The starting design is a nanobody (VHH) modelled against a halobacterial output domain-containing protein from Halobacteria, where it lies across both strands and helices. All structures and binding effects described here come from computation, and none from measurement.

Target sequence, possibly a single domain of the protein: MEPETTSITLRVARALAEIEGVEPHQLEYSLYNCINTEALELLMTSKQPEWELTFRVPDHTVTVHGTGAIEIDGELVDEGSENSIFKE

Starting nanobody: ELQLVESGGGLVQAGGSLTVSCAASGFPIDGSPMGWSRQAPGKERELVAAILSPYSFMYADTVKGRFTISRDNAKNTLYLQMNSLKPEDTAMYYCAKIVLEGGSLRFYWGQGTQVTVSG

Numbering is sequential along each chain, with no antibody scheme. The binder's CDR2 runs alongside a target strand. Binder Phe57, Tyr59 and framework Asp61 make backbone hydrogen bonds with target Thr54, Glu52 and Glu50, respectively. Framework Lys64 forms a salt bridge with target Glu52, which also has the like charge of Asp61 nearby.

Beside this pairing, binder Leu52 rests on target Leu43 and Leu53, binder Met58 on target Trp51 and Leu53, and binder Ser56 on target Ile35. CDR3 covers a target helix, with its Leu100 against Ala39 and its Leu105 against Leu42 and Leu43.

Every replacement is in the binder. Each mutant is built from and compared with the reference, meaning the best design so far.

## L52K and Y55G

Introduced together, L52K and Y55G give a predicted affinity that is severely compromised. Leu52 normally meets target Leu43 and Leu53, while Tyr55 only grazes target Thr54, Phe55 and Arg56. The mutant has no reliable pose. Putting a charge against two leucines is the likelier problem, but the replacements are not separated.

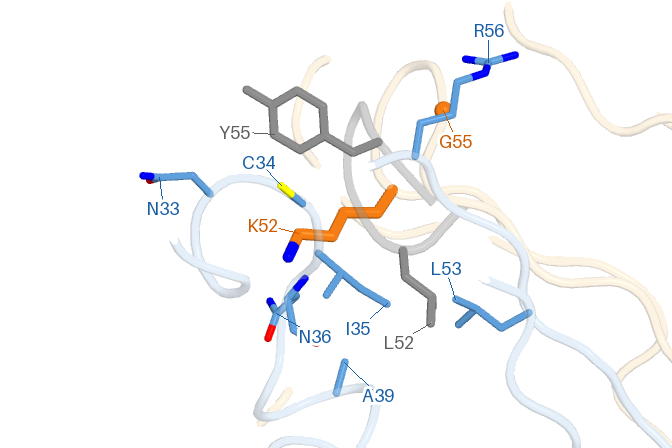
L52K and Y55G laid onto the earlier pose, with old side chains gray, new ones orange, and target residues, including Ile35, Leu53 and Arg56, blue. In every panel, a dashed line is a polar contact in that particular model; the text counts only contacts that most of the models share.

## Y55N

If I had to sum up the prediction for Y55N in a word, it'd be better. Asparagine at this CDR2 position brushes the same target residues as tyrosine: Thr54, Phe55 and Arg56. A smaller polar residue may suit the loop's shape, but the contacts don't explain the gain. This mutant becomes the reference.

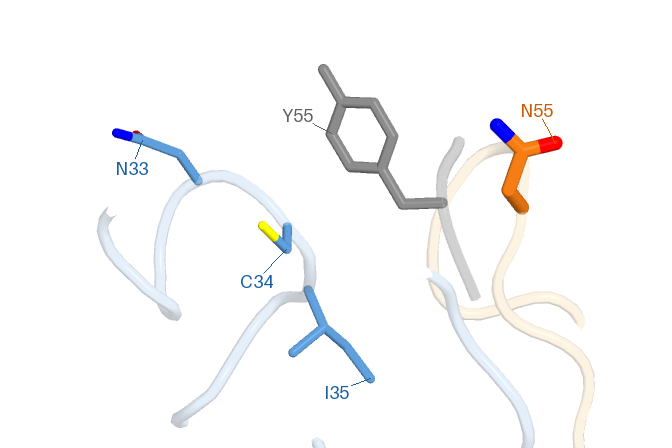
Y55N with target Asn33, Cys34 and Ile35.

## S104R

Here is the call for S104R: predicted binding is flat. Serine and arginine both just skim target Leu42 from CDR3, and the new charge finds no evident partner. The reference keeps Ser104.

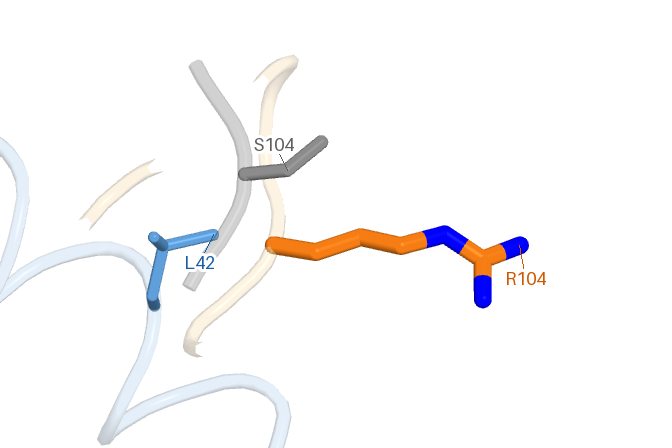
S104R with target Leu42.

## N55V and G103I

Combining N55V and G103I gives a much poorer modelled affinity. In the reference, Asn55 lightly touches the target strand and CDR3 Gly103 lightly touches target Leu42; the mutant cannot be placed with confidence. Asparagine and glycine allow backbone shapes that beta-branched residues resist, so either loop, or both, could be strained.

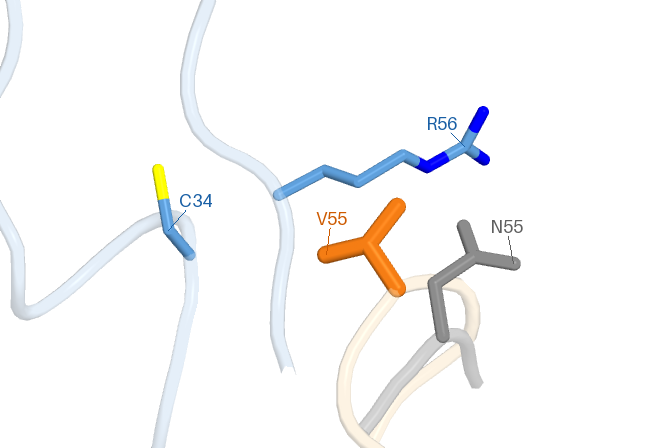
N55V with target Cys34 and Arg56.

## M58H

My summary of the prediction for M58H is much worse. Methionine lies against target Trp51 and Leu53, and with histidine no dependable pose emerges. A rigid, more polar ring probably cannot stand in for a flexible nonpolar chain here.

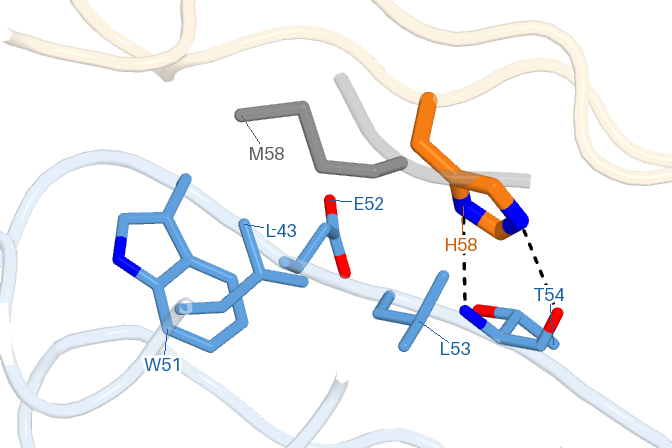
M58H with target Leu43, Trp51 and Leu53.

## S56F

The call for S56F is that computed binding is sharply down. Ser56 sits against target Ile35, right next to the paired backbones, and the mutant has no convincing docked arrangement. I suspect there is too little room for a ring.

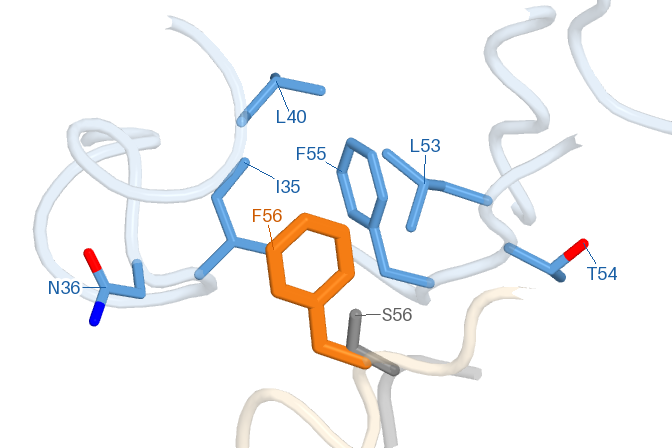
S56F with target Ile35, Leu53 and Phe55.

## S104Y

Introduced into the binder, S104Y gives an expected affinity that is about conserved. Tyrosine makes only the marginal contact with target Leu42 that serine does, so its extra surface seems to go unused. It is not adopted.

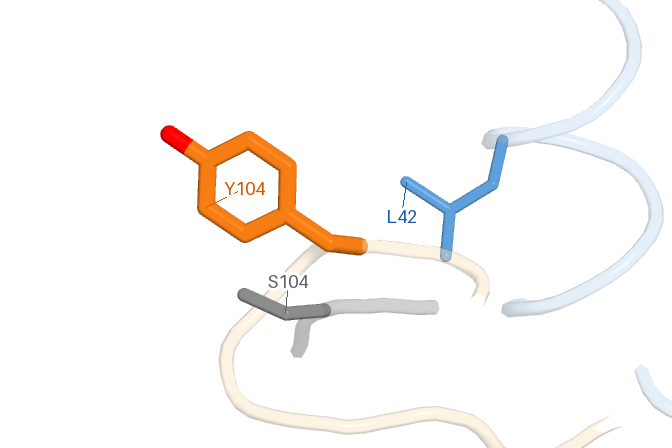
S104Y with target Leu42.

## M58Y

In short, M58Y is predicted to be far worse. Methionine's fit against target Trp51 and Leu53 gives way to an uncertain pose. Since histidine fares similarly, the site appears to suit a slender, flexible chain better than a polar ring, even with a tryptophan next door.

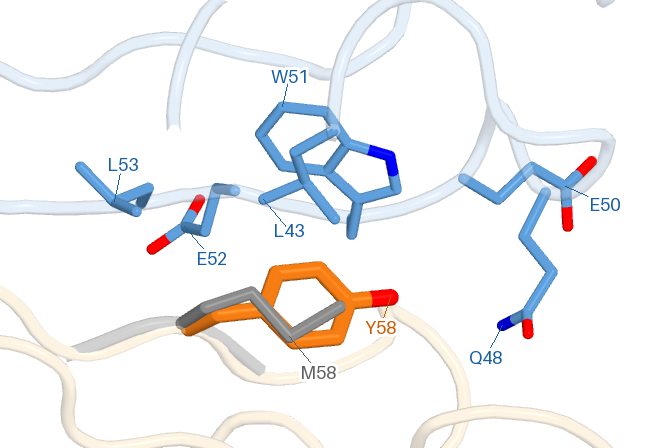
M58Y laid onto the earlier pose, with target Leu43, Trp51 and Leu53.

## S56Y

For S56Y, the call is a large drop in predicted binding. As with phenylalanine, replacing the small serine beside target Ile35 leaves no trustworthy pose. Keeping a hydroxyl doesn't help, which again suggests crowding.

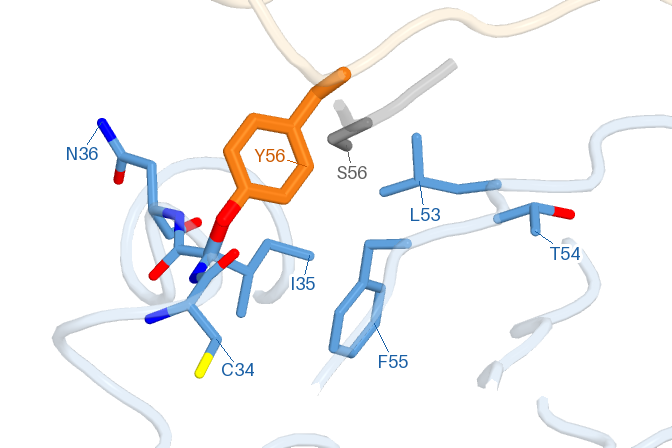
S56Y with target Ile35, Leu53 and Phe55.

## L52D and L100D

Together, L52D and L100D give a computed affinity that is badly compromised. In the reference, Leu52 covers target Leu43 and Leu53, and Leu100 now reaches target Glu38, Ala39 and Leu42. The mutant's placement is unresolved. Burying carboxylates is costly, and Asp100 might also repel target Glu38, though neither replacement can be blamed alone.

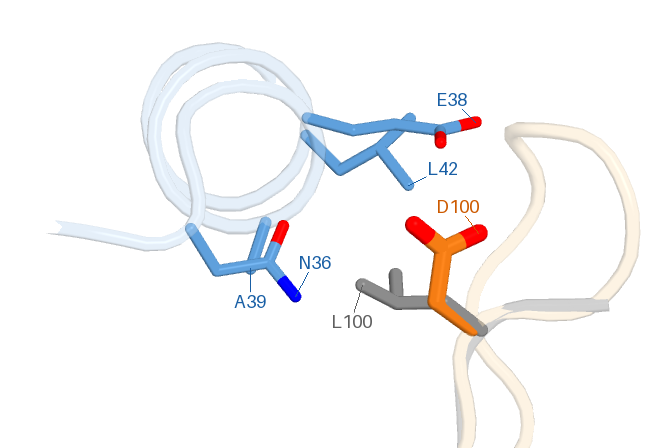
L100D laid onto the earlier pose, with target Glu38, Ala39 and Leu42.

## P33L

My word for the modelled binding of P33L is better. Pro33 in CDR1 has no consistent target contact, whereas leucine just reaches target Asn36 and Ala39. The longer side chain may fill a little space at the rim, or losing proline may relax the loop. The reference now carries P33L and Y55N.

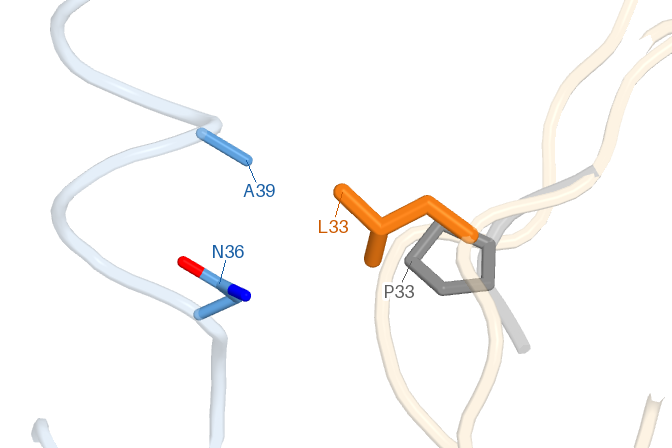
P33L with target Asn36 and Ala39.

## S104R in the Leu33 background

Here is the call for S104R on this reference: expected binding is flat. Arginine, like serine, hardly engages target Leu42, and the reference stays as it is.

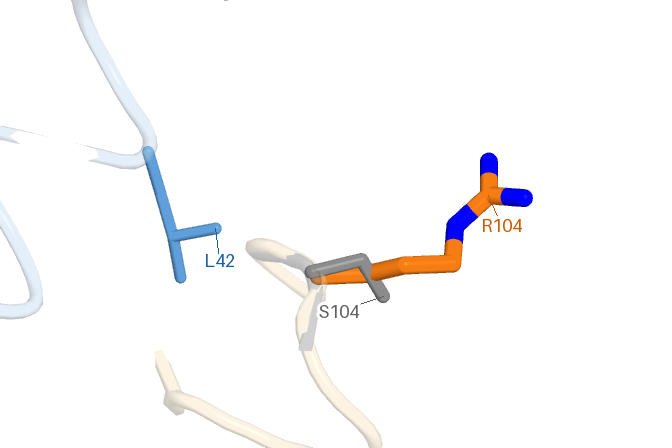
S104R beside target Leu42.

## S56N

Placed in the binder, S56N gives a greatly reduced predicted affinity. This mutant does keep a pose, with asparagine contacting target Leu53 as well as serine's partner, Ile35. More contact is not automatically better: the amide may be too large, or may shed water against nonpolar residues without gaining hydrogen bonds.

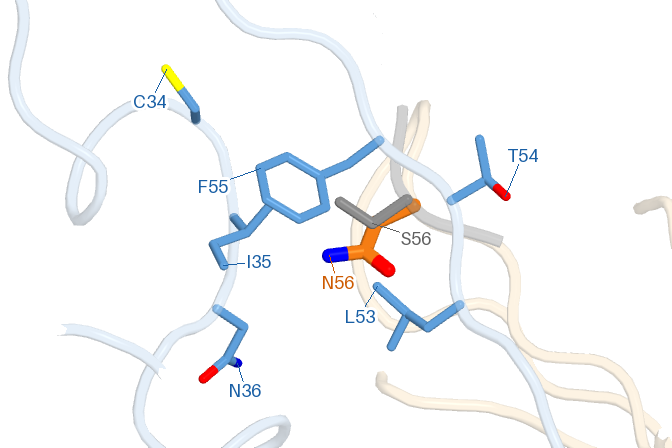
S56N with target Ile35, Leu53 and Phe55.

## S104Y in the Leu33 background

In a word, the forecast for S104Y here is neutral. Contact with target Leu42 is glancing before and after, as you would expect of a peripheral position. Ser104 stays.

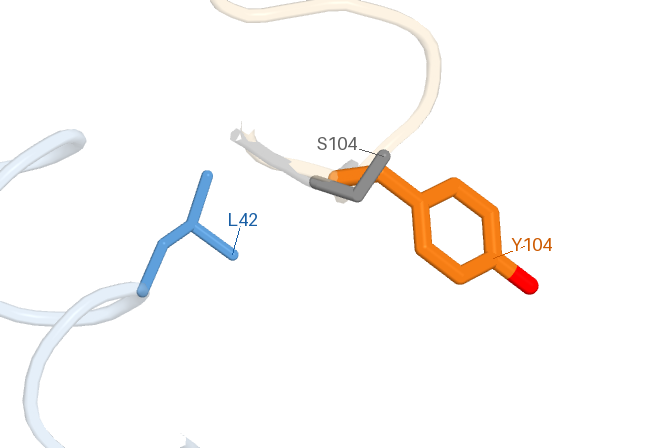
S104Y beside target Leu42.

## S56A and L100P

The call for S56A with L100P is that predicted binding is up. Ala56 keeps serine's contact with target Ile35, and Pro100 keeps leucine's with target Glu38 and Ala39. Elsewhere, binder Leu33 settles more firmly against target Asn36.

Alanine stays small while removing a hydroxyl from nonpolar surroundings, which would fit the losses with all three larger residues. Proline may stiffen CDR3. Either could account for the gain, and both enter the reference.

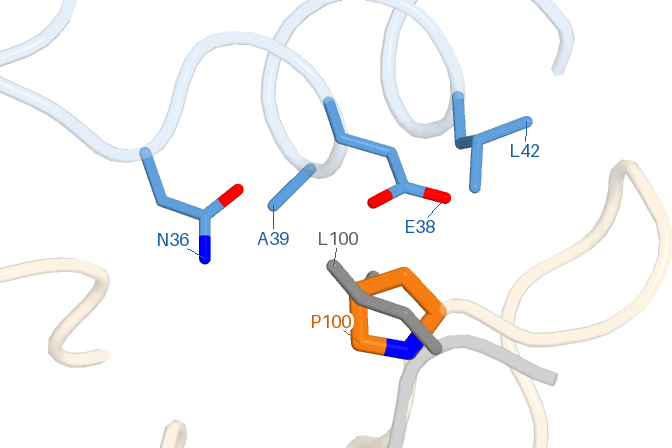
L100P with target Asn36, Glu38, Ala39 and Leu42.

## S53G and S104R

Introduced as a pair, S53G and S104R give a modelled affinity that is improved. In CDR2, Ser53 hydrogen-bonds to the backbone of target Cys34, while glycine only brushes Cys34 and Ile35. However, neighbouring binder Leu52 gains a backbone hydrogen bond with target Asn36. Position 104 still only skims target Leu42.

Glycine may let the loop adjust to make the new bond. S104R alone is neutral in earlier backgrounds, which points toward S53G, although that is never tested alone. Both are carried forward.

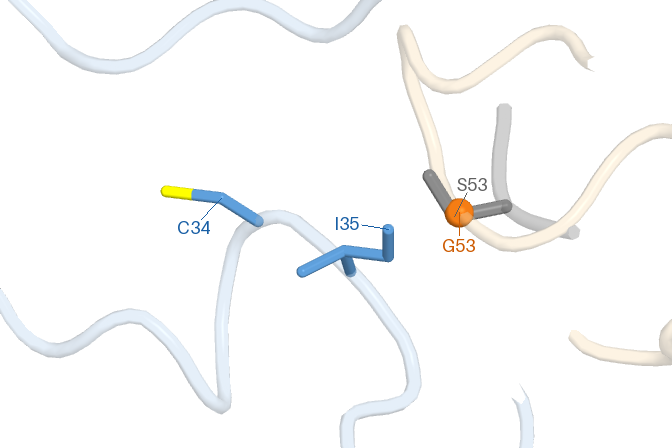
S53G with target Cys34 and Ile35.

## V99L

If I had to sum up the computed effect of V99L, it'd be neutral. Neither side chain makes lasting contact with the target from this CDR3 position, and the reference keeps Val99.

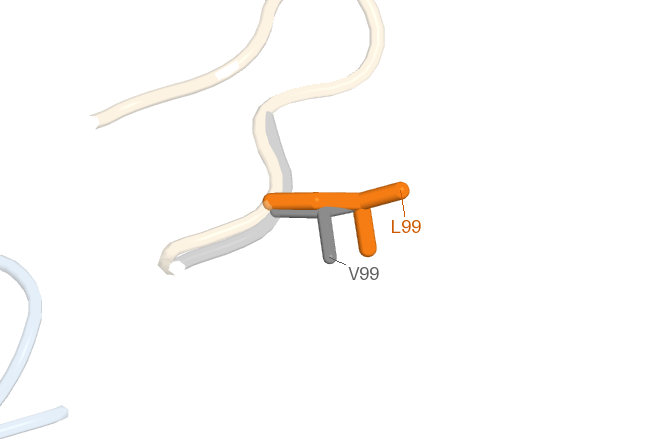
V99L, with no target residue close enough to be drawn.

## The resulting design

The best design overall is: ELQLVESGGGLVQAGGSLTVSCAASGFPIDGSLMGWSRQAPGKERELVAAILGPNAFMYADTVKGRFTISRDNAKNTLYLQMNSLKPEDTAMYYCAKIVPEGGRLRFYWGQGTQVTVSG

It carries P33L, S53G, Y55N, S56A, L100P and S104R, and is predicted to bind far better than the start, with a confidently modelled interface. In this complex, binder Asn55 lies against target Arg56 and shares a backbone hydrogen bond with it, while binder Ala56 contacts target Phe55 as well as Ile35.

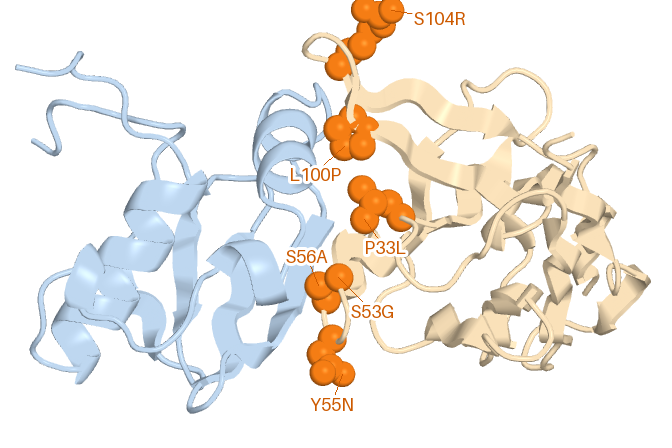
The whole final complex, with the target pale blue, the binder pale orange and side chains that differ from the start as orange spheres.

The predictions favor a binder that pairs its backbone with the target from Glu50 to Arg56, using binder positions 55, 57, 59 and 61. Beside that pairing, they favor nonpolar binder side chains of the right size: leucine at 52, flexible methionine at 58 and a very small residue such as alanine at 56. Binder Pro100 and Leu105 cover the target helix and Lys64 supplies a salt bridge, though the last two are never varied.

Around this core, the modelled preference is for leucine at binder position 33, asparagine at 55 and probably glycine at 53, while the replacements tried singly at 99 and 104 matter little. The predictions argue against polar rings at 58 and against rings or an amide at 56. On the weaker evidence of paired replacements, they also discourage charges at 52 and 100 and beta-branched residues at 55 and 103.